The target is a helix-turn-helix domain-containing protein from Clostridium.

Target sequence: MSRKSKVSTEIKVQAVEDYLRGIKSLSEISNELNIYKSAISAWVRKYKTFGKEGLLNKGYNISYSAQLKTQ

Starting nanobody, numbered sequentially along its chain: QVQLQESGGGLVQAGGSLRLSCTTSGLTSSINVLSWFRQAPGEEREFVGAIRAKSGRTDYADSVKGRFTISRDNAKNTFYLQMNSLKTEDTAVYYCAARAFVDDDDDDDHFYWGQGTQVTVSS

Predicted structure:
Amino acid sequence: MSRKSKVSTEIKVQAVEDYLRGIKSLSEISNELNIYKSAISAWVRKYKTFGKEGLLNKGYNISYSAQLKTQ
Amino acid sequence: QVQLQESGGGLVQAGGSLRLSCTTSGLTSSINVLSWFRQAPGEEREFVGAIRAKSGRTDYADSVKGRFTISRDNAKNTFYLQMNSLKTEDTAVYYCAARAFVDDDDDDDHFYWGQGTQVTVSS
């Protein structure tokens, strides 16, 4: 069987913001959500590049939003 | 390990300004985030703002955006919280905190806290 259901965008955003603000460590978030630290690190990278839209779960095509200035 | 010490708290009238300082020492090169928190009596500690050590990017709680600014002086190992347009609801003990990488527990970060400095805003 596959992994459990996907984490909602809202939960991902809160986790990433807690990490970036120095509120929580990767280990704290990993334990609370039962998600590998590597997945959380990938969320952080996507958030830094694309903002909240980089954390959408489905096959949402990021390219619609790519004209948003990442600079 | 990292040690932190706040200073600059005091009594100020509403509408006034105050600058807090946080001096860091120890393994300061391992710090990846510097943050300010505050706690009023009977309330939970709340996030105020942070500065990312590498990029210098800042972030703030909505309640203080536009009024508070974080800056850093690396030569003095000190970071600051400039508080403008102070309100009575800003009254709290303010803590500086650091998150630093510690290479002894599965590549995880550790948190270090100052002792706190009181800010009182009178009307």

Every structure and binding outcome here came from computational prediction, and none was measured in an assay.

The first step was Asp108Thr + Phe111Tyr, in the binder's CDR3. Asp108 had hydrogen-bonded to target Ser27, and Phe111 had lain along the target loop from Gly22 to Ser25. The pair weakened predicted affinity. Thr108 found no lasting partner, while Tyr111 hydrogen-bonded to the backbone of target Lys24 and Ser25 but packed only against Ser25. Those bonds apparently did not repay what was lost.

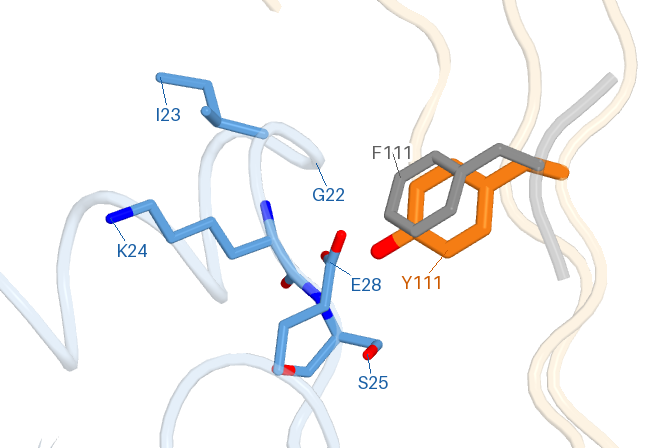
Phe111Tyr beside target Gly22 to Ser25 and Glu28, with the old side chain gray, the new one orange and target residues blue. The close-ups each come from a single predicted structure, whose polar contacts are dashed; some don't hold up in repeat predictions, and the text doesn't count them.

Next came Arg99Phe + Phe111Gly. Arg99, also in CDR3, had rested against target Tyr19 and hydrogen-bonded to the backbone of Tyr19 and Lys24, close to Phe111's loop contacts. The binder ended up with far worse predicted binding and could not be placed reliably. Phenylalanine cannot make arginine's hydrogen bonds and glycine has no side chain, so the loop probably lost support at both positions.

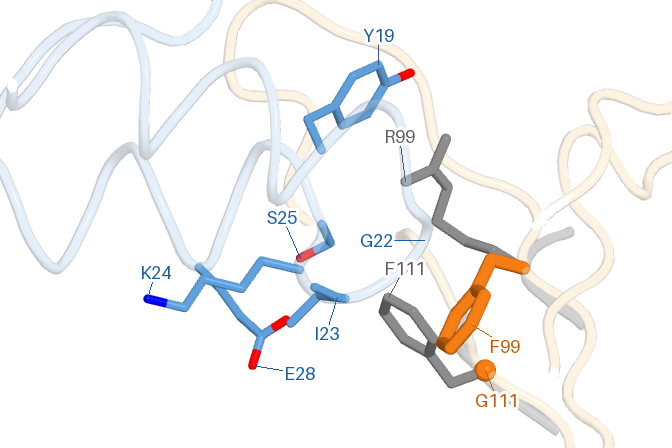
Arg99Phe + Phe111Gly overlaid on the parent's pose, near target Tyr19 and Gly22 to Ser25.

Ala50Leu + Phe111Met changed the CDR2 alanine touching target Arg21 along with the ring on the target loop. This was a large loss for predicted binding, with no dependable pose. Leucine may have crowded Arg21, though the pairing left the blame unassigned.

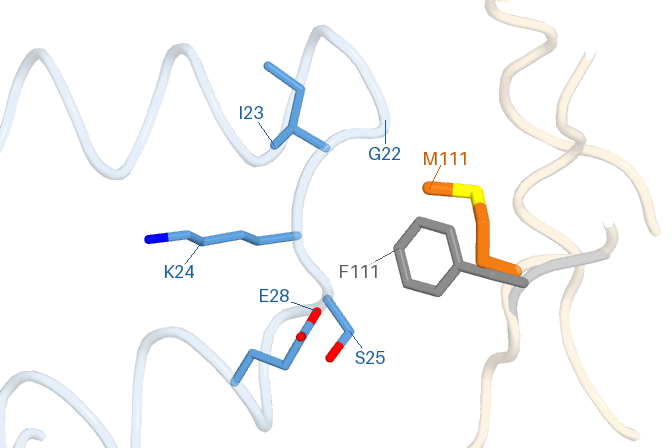
Phe111Met overlaid on the parent's pose, beside target Gly22 to Ser25.

Asp59Leu + Phe111Trp replaced the CDR2 aspartate that packed and formed a salt bridge with target Arg21, and enlarged the ring at 111. In the predictions, it appeared to compromise binding severely, and the docking became uncertain. Leucine cannot pair with arginine's charge, and tryptophan may have been too large for its place on the loop.

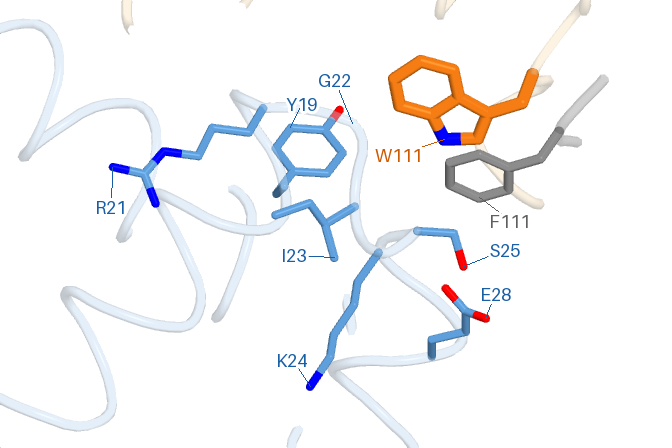
Phe111Trp near target Tyr19 and Arg21 to Ser25.

Val33Ser + Phe111Ala trimmed two side chains that met target Gly22, the valine reaching it from CDR1. Predicted affinity fell, and no convincing complex emerged. A glycine leaves its backbone exposed for a partner to lie against, and the smaller residues probably covered it poorly.

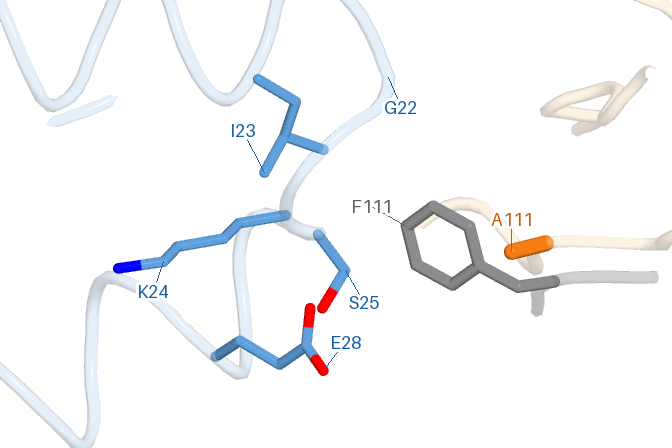
Phe111Ala beside target Gly22 to Ser25.

Val33Phe + Asp59Tyr put aromatic rings in place of the valine on target Gly22 and the aspartate paired with target Arg21. The binder was predicted to bind far worse, and its position was unresolved. Losing the charge pair again was a plausible cause, as was extra bulk against the loop.

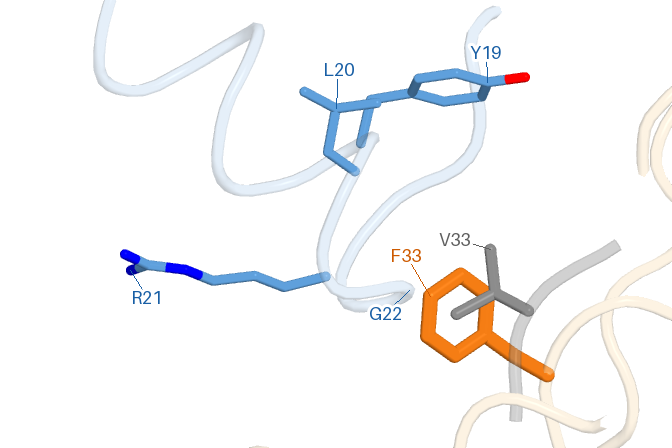
Val33Phe beside target Tyr19 to Gly22.

Ser35Thr + Phe111Trp altered the CDR1 serine that hydrogen-bonded to the backbone of target Arg21, together with the loop-covering phenylalanine. It was a heavy loss for computed binding, without a trustworthy pose. Threonine keeps a hydroxyl, so suspicion fell again on tryptophan, although threonine's extra methyl might also have fitted badly.

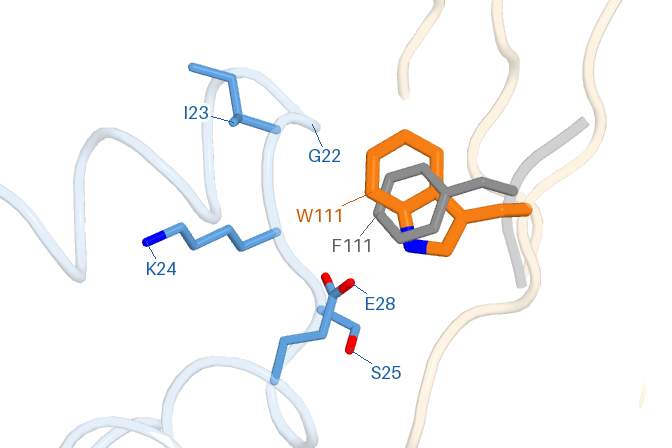
Phe111Trp against target Gly22 to Ser25.

Asp103Pro + Asp106Gly fell in the acidic stretch of CDR3, where Asp103 had no persistent target contact and Asp106 only grazed target Lys37. The pair appeared to boost predicted binding, and this design became the parent. Pro103 still stood clear of the target and Gly106 still only brushed Lys37, so their contacts did not explain the gain. Less repulsion among the aspartates, or a different loop shape, may have helped.

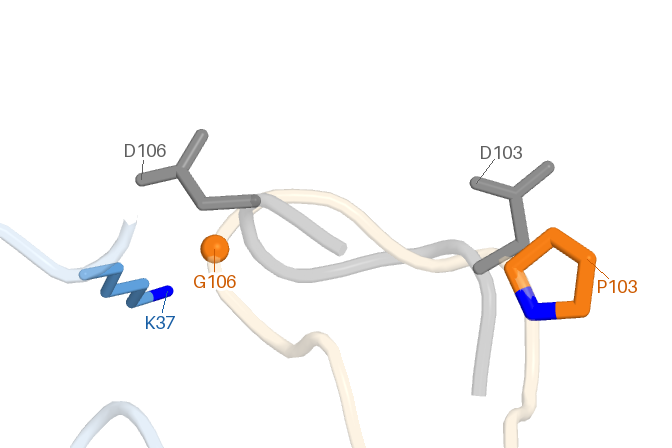
Asp103Pro + Asp106Gly, shown with target Lys37.

On that parent, Arg52Lys + Arg99Gln exchanged the CDR2 arginine lying against target Leu20 and the arginine that engaged target Tyr19 and Lys24. Predicted affinity dropped sharply, and the complex was poorly defined. Glutamine may have been too short to make Arg99's backbone bonds and too polar to compensate by packing, while lysine lacks the flat end group that Arg52 could offer a neighbor.

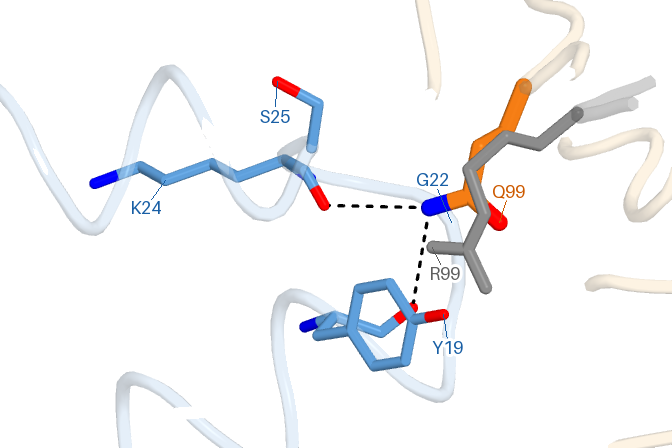
Arg99Gln near target Tyr19, Gly22, Lys24 and Ser25.

Val33Ser + Phe111Gln introduced polar groups where Val33 touched target Gly22 and Phe111 now covered target Ile23 to Ser25. The binder ended up binding worse in the prediction, and its pose shifted. Ser33 hydrogen-bonded to the backbone of target Leu20, and Gln111 packed against target Gly22 and bonded to its backbone. Elsewhere, binder Phe37 reached Gly22 and binder Asp108 bonded to the target's Ser27 backbone, but binder Tyr60 lost its backbone bond to target Arg21. The new hydrogen bonds seemed a poor trade for nonpolar packing.

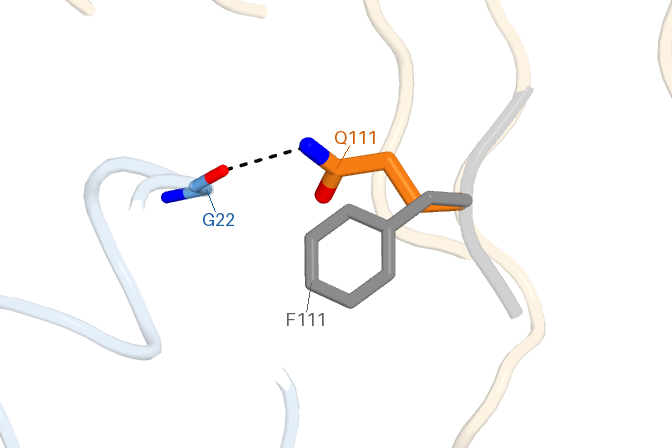
Phe111Gln at target Gly22, with the parent overlaid on the new pose.

Arg52Ile + Asp108Tyr replaced the arginine on target Leu20 and an aspartate that, in this parent, only skimmed target Ser25, Ser27 and Lys37. This was a large predicted loss for binding, with no secure placement. Isoleucine may have lacked the reach to meet Leu20, and tyrosine put a bulky neutral group near a positive charge.

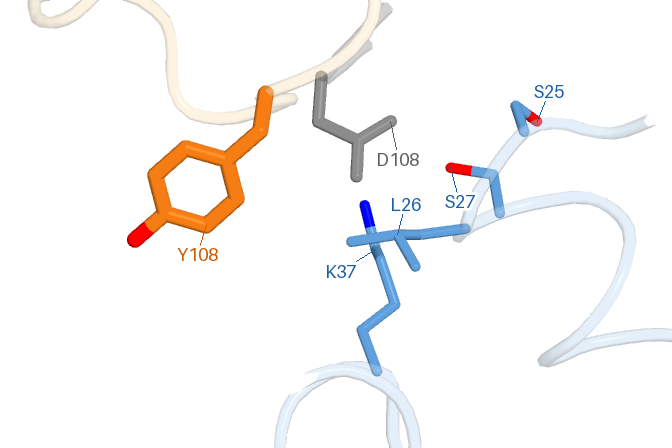
Asp108Tyr near target Ser25 to Ser27 and Lys37.

Ser35Trp + Ala50Asp changed two small binder residues at target Arg21, the serine bonded to its backbone and the alanine packed against it. The predictions suggested badly compromised binding and gave no reliable arrangement. An acid near arginine sounds attractive, but there was probably little room for it, and less for tryptophan.

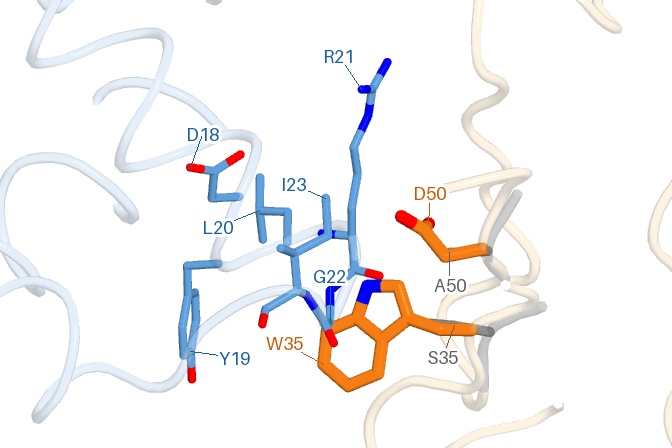
Ser35Trp + Ala50Asp overlaid on the parent's pose, near target Asp18 to Ile23.

Ala50Trp + Arg52Tyr brought rings to the CDR2 positions touching target Arg21 and Leu20, respectively. Predicted affinity weakened greatly, and the binder's position was again in doubt. Every larger residue tried at 50 had now accompanied a steep loss, which suggested a tight space, though none was tested alone.

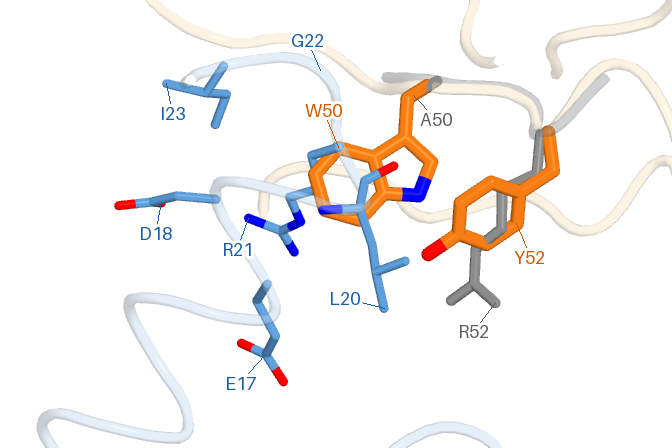
Ala50Trp + Arg52Tyr overlaid on the parent's pose, around target Leu20 and Arg21.

Arg99Ile + Phe111Met gave up Arg99's packing on target Tyr19 and its backbone bonds to Tyr19 and Lys24, along with the ring over target Ile23 to Ser25. The binder ended up with better predicted binding and became the parent. Ile99 packed against target Tyr19, Gly22 and Ser25, and Met111 against Ile23 and Lys24. Binder Asn32 gained a hydrogen bond to target Tyr19, binder Val33 reached target Leu20, and binder Asp108 formed a salt bridge with target Lys37, while binder Ser35 and Tyr60 lost their hydrogen bonds to target Arg21. A compact aliphatic residue at 99 may have let the surfaces settle together as phenylalanine and glutamine had not. Since Met111 had also appeared in a steep loss, its effect seemed to depend on the accompanying mutation.

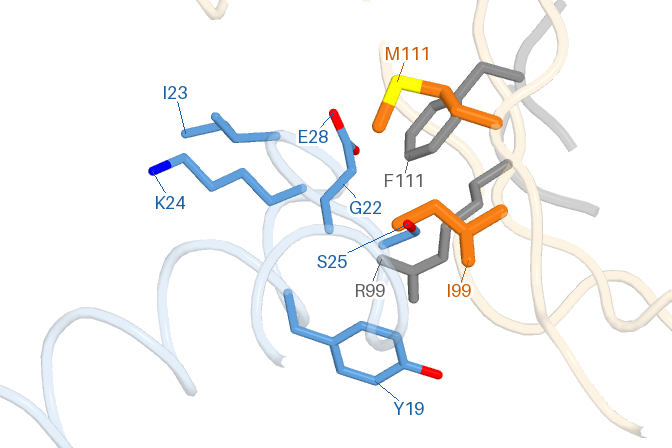
Arg99Ile + Phe111Met against target Tyr19 and Gly22 to Ser25.

Ser35Ala + Asp109Ser followed. Ser35 now barely reached target Arg21 and Gly22, whereas Asp109 in CDR3 packed against target Ser25 and Leu26 and hydrogen-bonded to the Leu26 and Ser27 backbone and to Ser27 itself. The pair was a major loss for predicted binding, leaving no credible pose. Asp109 was the likelier cause, since a carboxylate suits the free backbone amides at the start of a helix and a lone hydroxyl would struggle to replace it.

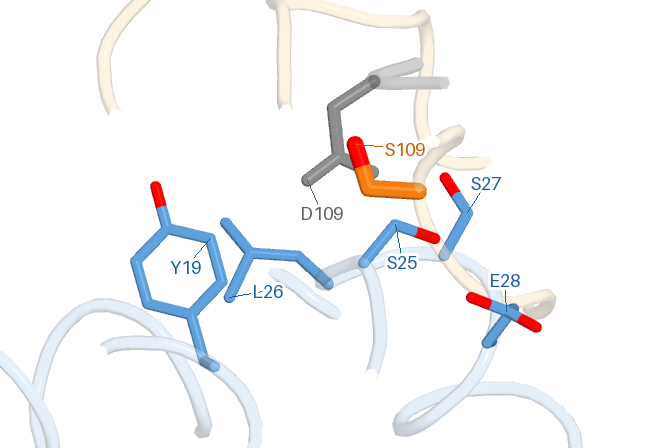
Asp109Ser overlaid on the parent's pose, near target Tyr19 and Ser25 to Glu28.

Phe101Tyr + Asp108Phe changed a CDR3 ring that just brushed target Leu26 and the aspartate now paired with target Lys37. Computed binding appeared to suffer greatly, and the docking was uncertain. Removing the salt bridge seemed the more probable reason, in keeping with the earlier losses involving neutral residues at 108.

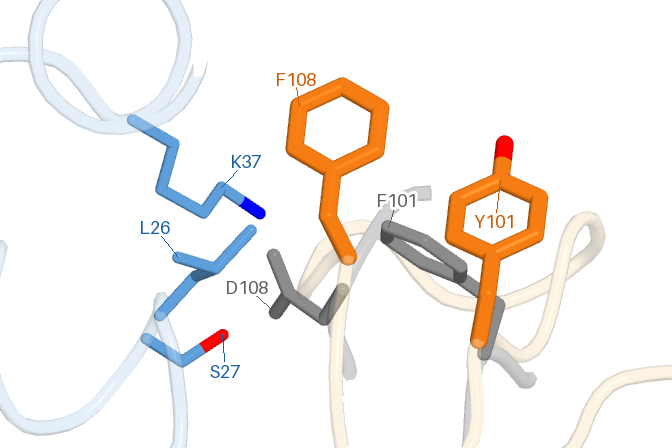
Phe101Tyr + Asp108Phe overlaid on the parent's pose, near target Leu26, Ser27 and Lys37.

Ile99Leu + Met111Ile reshaped the side chains touching target Tyr19, Gly22 and Ser25 from position 99, and target Ile23 and Lys24 from 111. The pair improved predicted affinity and was kept. Leu99 held the same partners, and Ile111 retained only Lys24, but binder Val33 now packed against target Arg21 and binder Ser35 recovered its bond to that residue's backbone. The benefit probably came from better seating of the neighboring residues, and could not be assigned to either mutation.

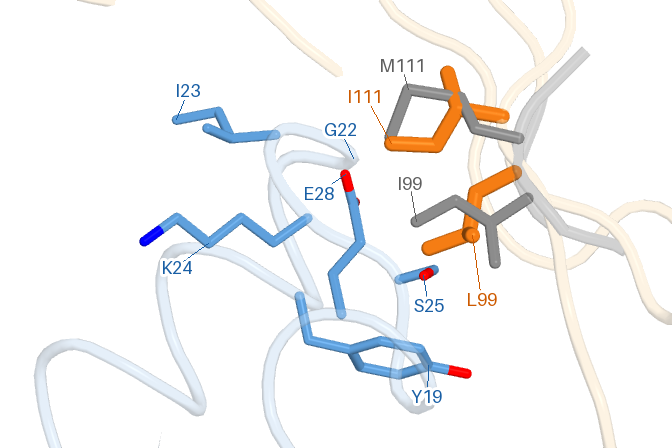
Ile99Leu + Met111Ile against target Tyr19 and Gly22 to Ser25.

That design, carrying Arg99Leu + Asp103Pro + Asp106Gly + Phe111Ile, was the best overall. It was predicted to bind far better than the starting nanobody, with a confidently modelled interface.

Final sequence: QVQLQESGGGLVQAGGSLRLSCTTSGLTSSINVLSWFRQAPGEEREFVGAIRAKSGRTDYADSVKGRFTISRDNAKNTFYLQMNSLKTEDTAVYYCAALAFVPDDGDDDHIYWGQGTQVTVSS

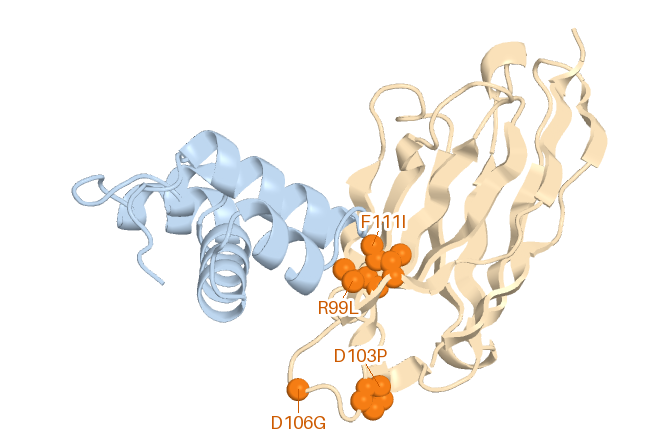
The final complex, with the target pale blue, the binder pale orange and side chains that differ from the start as orange spheres.

Because mutations always came in pairs, the preferences at single positions remain inferences. The predictions favored a binder that wraps the target's Gly22 to Ser25 loop and the helix ends flanking it. They favored medium-sized aliphatic residues in CDR3, with Leu99 against target Tyr19, Gly22 and Ser25, and Ile111 against target Lys24. Binder Val33 covered target Leu20 to Gly22, and the binder's framework Phe37 and Phe47, never varied, supplied aromatic packing on target Ile23. Target Arg21 was best served by small residues at binder 35 and 50, the former a serine bonding to its backbone, and by Asp59 to pair with its charge. Binder Arg52 lay against target Leu20, and binder Asn32 hydrogen-bonded to target Tyr19.

The predictions also favored keeping acids where they had partners, binder Asp109 at target Leu26 and Ser27 and binder Asp108 at target Ser27 and Lys37, while those at 103 and 106 were dispensable. They disfavored removing the partnered acids, adding bulk around target Arg21, placing tryptophan or a very small residue at binder 111, and trading nonpolar packing on the target loop for polar side chains.